The target is a phosphotyrosine protein phosphatase I domain-containing protein: MKNVLFVCSQNRLRSPTAEQVFATYPNIEVASAGTNNDAETPLDAELVRWADIIFVMEKAHRGKLQRRFKSDLRARLICLDIPDEYDYMDPRLIEILKTKVPRFLPAAS

Our starting binder is a nanobody, numbered sequentially along its chain: QLQLVESGGGLVQAGGSMRLSCAASRNIDYLSMGWHRQAPGKQRELVAKIRNRIKWYADSVKGRFTISRDNTKNTVYLQMNSLKVEDTAVYYCAAFDYYEPADYWGQGTQVTVSS

Co-folded model of the target and the binder:
């Protein structure tokens, strides 16, 4: 029952991997978007307002989101510090996400 | 590997409605699917995107256009209501495959909105 948004630059590698990994996680709805205008799904004010929790991959993403969407940002904003070094569904990226993300999600019940 | 075929375009009066369809040659469950458009003399622009249950729309079409899909028919739809002359463009179906990174495009379908 929490809306969870994962954000990276292009929305092709890290954030779609996160979306896929947590797609069946209980009590959440997941989406992903990119901060770049040419991203696969460009981040916009509607997605920012939809989210209860926003995970960004890098500190630069956090800064860009705060500057561009200040008035729409009500979500808890968390930086995962995951560099742009992984292909989609890379097992190493999946393990990092499973380690870092669940502590911020609502309890599975 | 993936073929996309658009249909449903044509001529329509301003204020009217039209539905575009995009039939895919294989399963679309795990693809990012969307519609782009290119008006004469303009750059191609993203109009709507659908992935999983999340839909995205360009500001210029919000509230007027609806993207949907039927995974059993491997088909994506764009319902266009309250059409304006400025919606006149060639509309392209597009897909992105995350596992074998590649973009796929249809041939396009003309939508012409007359005043």
């Amino acid at each position: 029952m929490k809306n969870v948004l994962f954000v990276c630059s292009q929305n092709r590698l890290r954030s779609p991997t996160a979306e896929q990994v947590f797609a069946t996680y209980p009590n959440i709805e997941v989406a992903s978007a990119g901060t770049n205008n040419d991203a696969e799904t460009p981040l916009d004010a509607e997605l920012v307002r939809w989210a209860d929790i926003i995970f960004v991959m890098e500190k630069a993403h956090r800064g860009k989101l705060q500057r561009r969407f200040k008035s729409d940002l009500r979500a808890r904003l968390i930086c995962l510090d995951i560099p742009d070094e992984y292909d989609y569904m890379d097992p190493r990226l999946i393990e990092i996400l499973k380690t870092k993300v669940p502590r911020f999600l609502p309890a599975a019940s | 590997q993936l073929q996309l075929v658009e249909s449903g375009g044509g001529l329509v009066q301003a204020g009217g409605s039209m539905r575009l369809s995009c039939a895919a040659s294989r399963n679309i469950d795990y693809l990012s699917m969307g519609w782009h458009r290119q008006a004469p003399g303009k750059q191609r622009e993203l109009v709507a995107k659908i992935r999983n249950r999340i839909k995205w729309y360009a500001d210029s079409v919000k509230g007027r256009f609806t993207i949907s899909r039927d995974n059993t028919k491997n088909t994506v739809y764009l319902q266009m209501n309250s059409l304006k002359v400025e919606d006149t463009a060639v509309y392209y179906c597009a897909a992105f495959d995350y596992y074998e990174p590649a973009d796929y495009w249809g041939q396009g379908t003309q939508v012409t909105v007359s005043s």

Every structure and binding effect here is computed, and none is measured.

## Variant 1: Y98->F

We begin with Y98->F, in the binder's CDR3 loop, which improves predicted affinity for the target. The tyrosine lies against target residues R12, P16 and Y88, and phenylalanine keeps the same neighbours. Only the hydroxyl is gone, so this spot may prefer a ring with no polar group to bury. The binder's R51 also shifts, trading hydrogen bonds to the target's N11 and S32 backbone for contact with P16. This variant becomes the current lead.

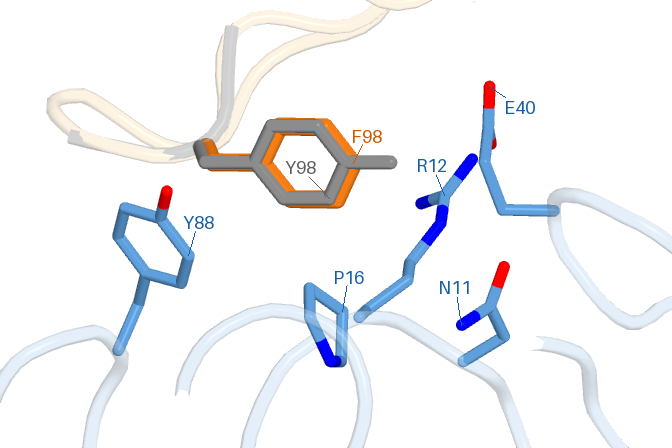
Y98->F, with the old side chain in gray, the new one in orange, and target residues including R12, P16 and Y88 in blue. The close-ups each come from a single predicted structure, whose polar contacts are dashed; the text counts only contacts that most of the models share.

## Variant 2: N52->F

The N52->F variant is expected to bind more weakly than the current lead. This CDR2 asparagine makes a hydrogen bond to the target's E19. Phenylalanine can rest against that glutamate but cannot donate a hydrogen bond, which probably leaves the carboxylate less well satisfied. The binder's R51 returns to its earlier contacts, apparently without making up the loss. We keep N52.

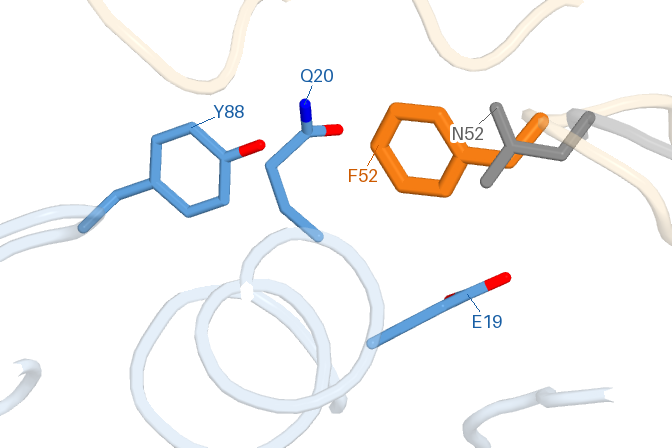
N52->F beside target residues E19, Q20 and Y88.

## Variant 3: K49->H

In the K49->H variant, predicted recognition of the target is far poorer. The lysine, in CDR2, packs against the target's E40, forms a salt bridge with it and hydrogen bonds to its backbone. With histidine, the binder has no reliable placement on the target. A shorter, mostly neutral side chain likely lacks both the reach and the charge for this job, so K49 stays.

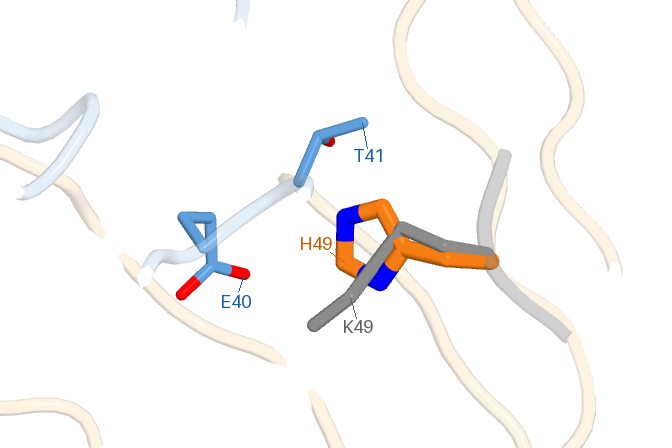
K49->H, overlaid on the earlier design's pose, with target residues E40 and T41.

## Variant 4: Y99->W

Y99->W leaves the nanobody a much weaker binder in the prediction. This CDR3 tyrosine sits against the target's Y88 and M89, an aromatic and a sulfur-containing side chain that both suit a ring. Tryptophan is aromatic too, but its bulk may not fit. The modelled complex is too uncertain to confirm that, and we retain Y99.

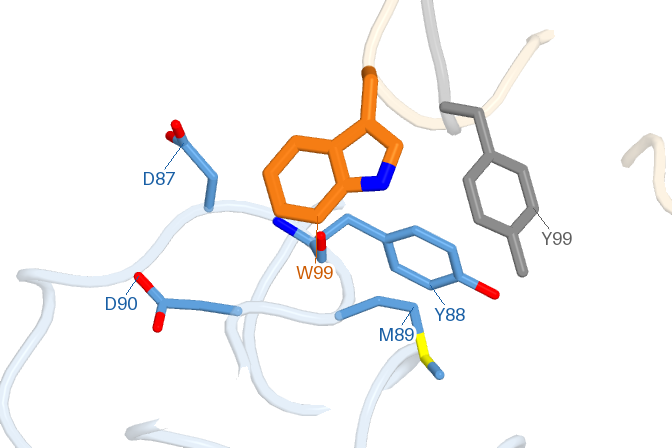
Y99->W, placed on the earlier design's pose, near target residues D87, Y88, M89 and D90.

## Variant 5: W56->L

Now consider W56->L, which sharply weakens predicted affinity. The CDR2 tryptophan covers the target's T41 and P42, with hydrogen bonds to the P42 backbone and to D44. The leucine version finds no convincing binding position. Leucine has neither the broad flat face nor the ring NH, so hydrophobicity alone seems insufficient here. W56 remains.

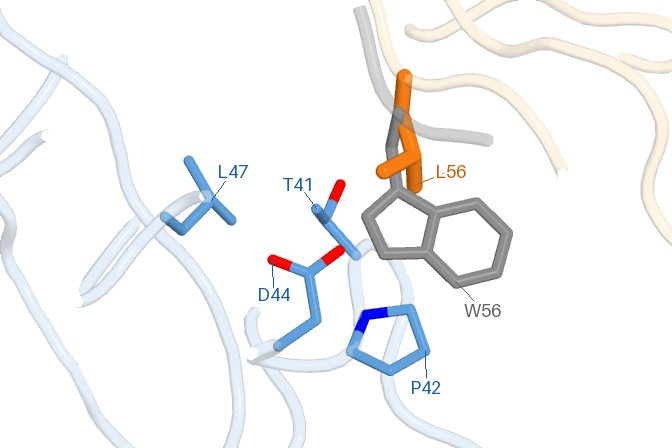
W56->L with target residues T41, P42, D44 and L47.

## Variant 6: P101->Y

The P101->Y variant is predicted to bind more strongly than the current lead. The CDR3 proline makes no consistent contact with the target, whereas tyrosine reaches the target's R12 and L13. An aromatic ring can lie along an arginine and offer leucine a nonpolar surface, and this added packing plausibly explains the gain. Although the binder's R51 loses contact with the target's P16, we carry Y101 forward alongside F98.

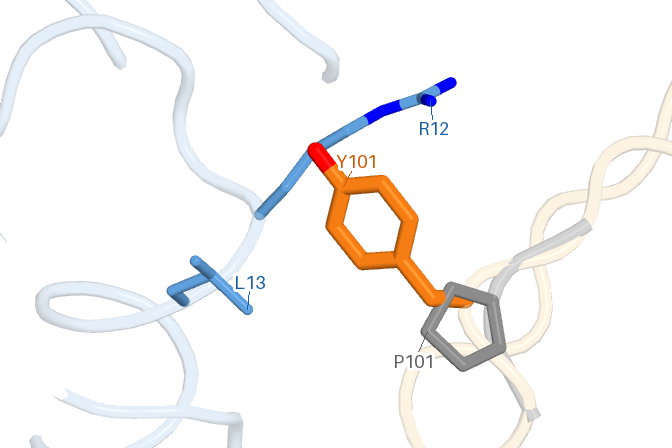
P101->Y next to target residues R12 and L13.

## Variant 7: R51->G

With R51->G, modelled recognition of the target is much poorer. In the current lead, this CDR2 arginine forms a salt bridge with the target's E19. Glycine removes the whole side chain and makes the backbone more flexible, and no trustworthy complex emerges. Either effect could contribute, and we hold on to R51.

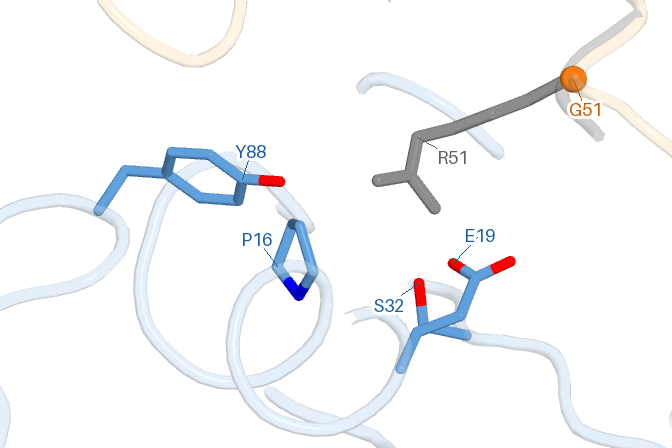
R51->G, superimposed on the earlier design's pose, with target residues P16, E19, S32 and Y88.

## Variant 8: R53->K

R53->K leaves the nanobody about as good a binder, as computed. The CDR2 arginine pairs with the target's E29, while lysine, despite its matching charge, makes no lasting contact. A salt bridge disappears at little apparent cost, which suggests that it contributes little. The current lead keeps R53.

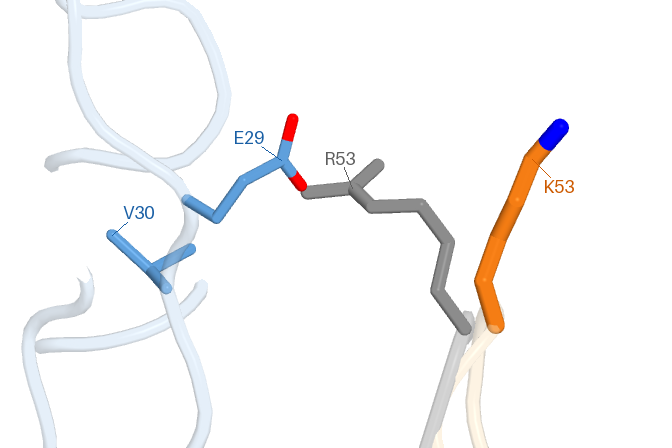
R53->K near target residues E29 and V30.

## Variant 9: F98->M

Next comes F98->M, which lowers predicted affinity for the target. Methionine still touches the target's P16 and Y88, but it loses the contact that phenylalanine makes with R12. Taken with the tyrosine comparison, this suggests that the site favors a side chain that is both flat and nonpolar. We stay with F98.

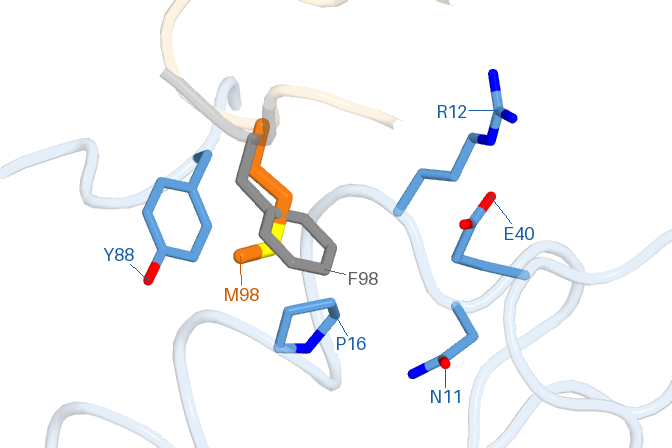
F98->M among target residues including R12, P16 and Y88.

## Variant 10: F96->L

The F96->L variant is expected to show far weaker binding than the current lead. This CDR3 phenylalanine lies against the target's R12 and E40, a reminder that charged side chains also offer surfaces for packing. With leucine, the binding arrangement becomes uncertain. Perhaps the smaller, branched side chain cannot fill the space as the ring does. F96 is kept.

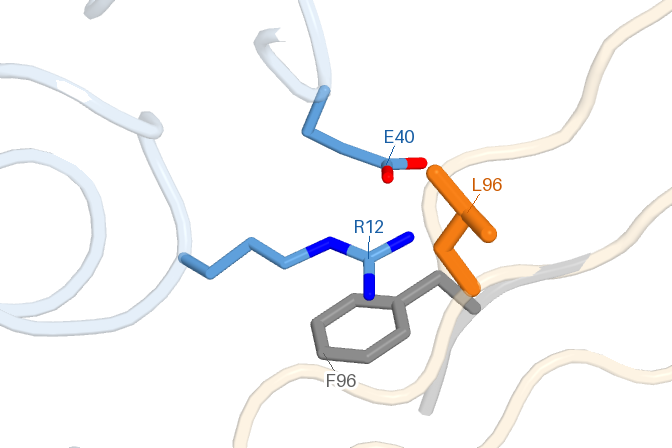
F96->L, overlaid on the earlier design's pose, with target residues R12 and E40.

## Variant 11: D103->G

In the D103->G variant, predicted recognition is essentially intact. The CDR3 aspartate forms a salt bridge with the target's R12, but it also sits near the negative charge of the target's E40. Glycine engages neither, so losing an attraction may be offset by losing a repulsion. With no clear gain, D103 stays.

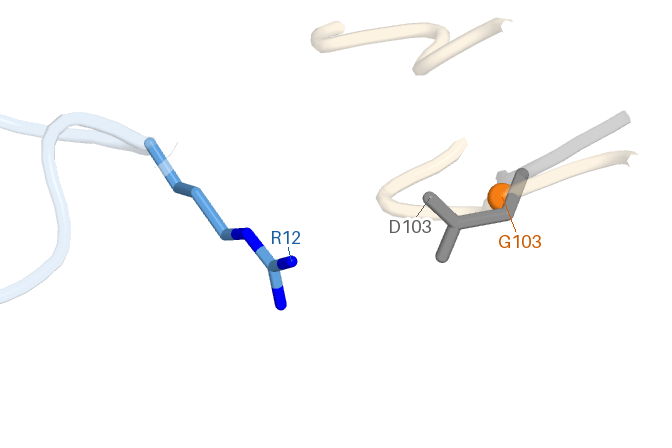
D103->G beside target residue R12.

## Variant 12: F96->E

F96->E makes the nanobody a far weaker binder by prediction. You might imagine glutamate pairing with the target's R12, but the phenylalanine it replaces also touches the target's E40. No dependable complex is obtained. A reasonable reading is that the ring's packing is lost, possibly with charge repulsion on top. We again keep F96.

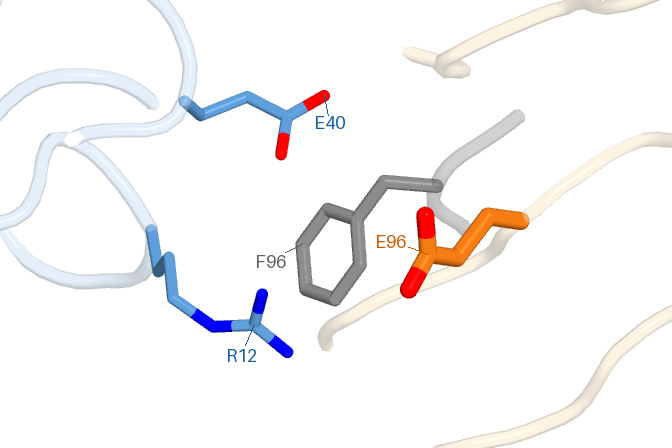
F96->E with target residues R12 and E40.

## Variant 13: I54->L

Turning to I54->L, we see improved predicted affinity. This CDR2 isoleucine contacts the target's A31, while leucine contacts the target's L47 instead. The two side chains are the same size and differ in where they branch, so the gain probably comes from shape, with leucine reaching a larger hydrophobic partner. L54 joins F98 and Y101 in the current lead.

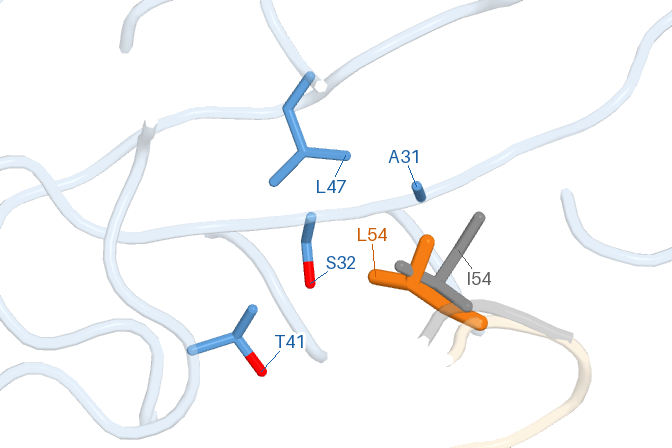
I54->L among target residues A31, S32, T41 and L47.

## Variant 14: F96->Y

The F96->Y variant is predicted to bind much more weakly than the current lead. Tyrosine still rests on the target's R12 and E40, but other parts of CDR3 let go: the binder's Y99 loses the target's M89, and its Y101 loses R12. Accommodating the extra hydroxyl may displace the loop, so that the cost appears at other positions. F96 remains in place.

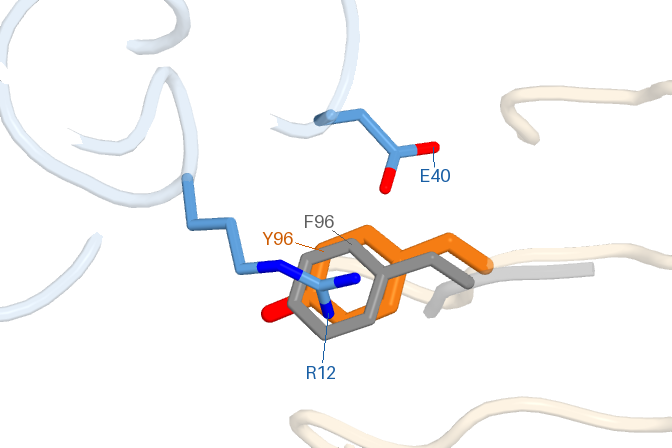
F96->Y alongside target residues R12 and E40.

## Variant 15: D29->E

With D29->E, computed recognition of the target is about the same. This binder position is in CDR1, and neither aspartate nor glutamate has a stable contact with the target. Lengthening the side chain while keeping its charge seems to change little at the interface. We leave D29 as it is.

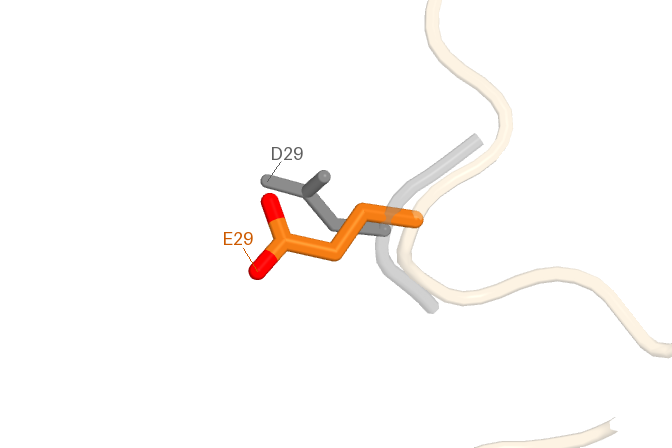
D29->E on the binder, with no target residue near enough to be drawn.

## Variant 16: R53->N

R53->N leaves the nanobody a roughly equal binder in the model. Asparagine gives up the salt bridge to the target's E29 and finds no regular partner of its own. This time the positive charge is gone as well, strengthening the inference that the pairing is dispensable. The current lead is unchanged.

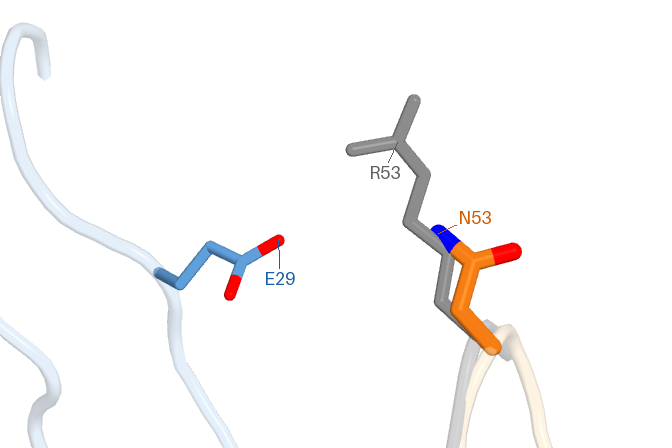
R53->N near target residue E29.

## Variant 17: S32->L

Now take S32->L, which greatly reduces predicted affinity. The binder's S32, in CDR1, sits against the target's E40 and hydrogen bonds to it. With leucine, the binder cannot be placed with confidence. Leucine removes the hydroxyl and adds nonpolar bulk beside a carboxylate, so lost bonding and crowding are both plausible causes. We keep the serine.

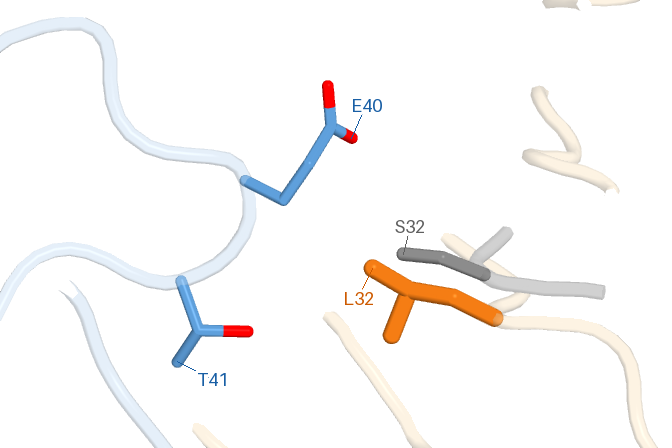
S32->L on the binder, with target residues E40 and T41.

## Variant 18: R53->K

The R53->K variant, now made with L54 present, is expected to bind on par with the current lead. Where arginine forms a salt bridge with the target's E29, lysine only grazes it. This agrees with the earlier signs that the position is tolerant, and R53 stays.

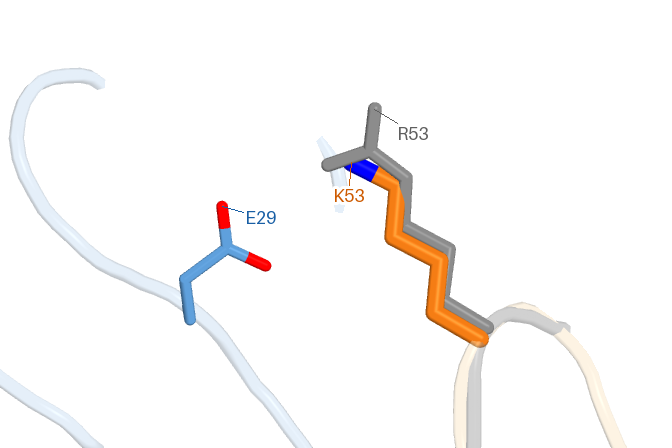
R53->K beside target residue E29.

## What this target wants

The best design overall is Y98->F + P101->Y + I54->L. It is predicted to bind far better than the start, and its interface is modelled with confidence.

Here is its sequence: QLQLVESGGGLVQAGGSMRLSCAASRNIDYLSMGWHRQAPGKQRELVAKIRNRLKWYADSVKGRFTISRDNTKNTVYLQMNSLKVEDTAVYYCAAFDFYEYADYWGQGTQVTVSS

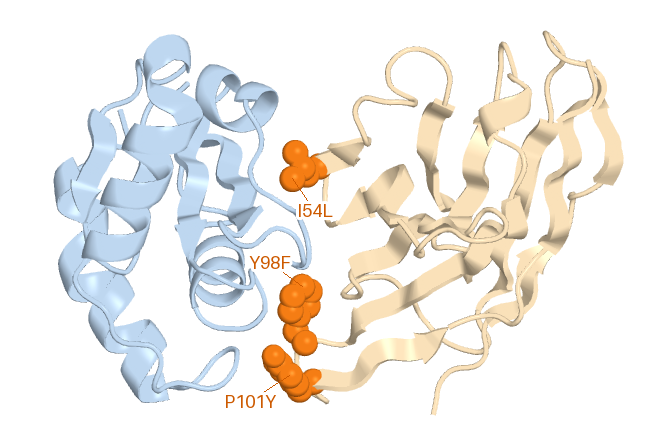
The whole final complex, with the target in pale blue, the binder in pale orange, and the side chains changed by Y98->F + P101->Y + I54->L as orange spheres.

So what do the predictions favor? First, they favor polar partners for the target's E40 and E19. At E40, that means the small hydroxyl side chain of the binder's S32 and the long, positive K49. At E19, it means the charge of the binder's R51 and a hydrogen bond from N52. In the final complex, R51 also hydrogen bonds to the target's N11 and S32.

Second, they favor particular rings in CDR3. Phenylalanine does best at binder positions 96 and 98, around the target's R12. Tyrosine suits position 99, against the target's Y88 and M89, and position 101, against R12 and L13. In CDR2, they favor tryptophan at 56, over the target's T41 and P42, and leucine at 54, against the target's L47.

The binder's positions 29, 53 and 103 tolerate the substitutions tried, even where a salt bridge is lost. Its framework also takes part, with L46 on the target's P42 and K62 paired with the target's D44 and E46, but no variant tests their importance.

Finally, the predictions argue against removing the polar partners of E40 and E19, replacing interface rings with non-aromatic side chains, or treating aromatics as interchangeable. A larger ring at 99, or just an added hydroxyl at 96, is enough for a large loss in predicted binding.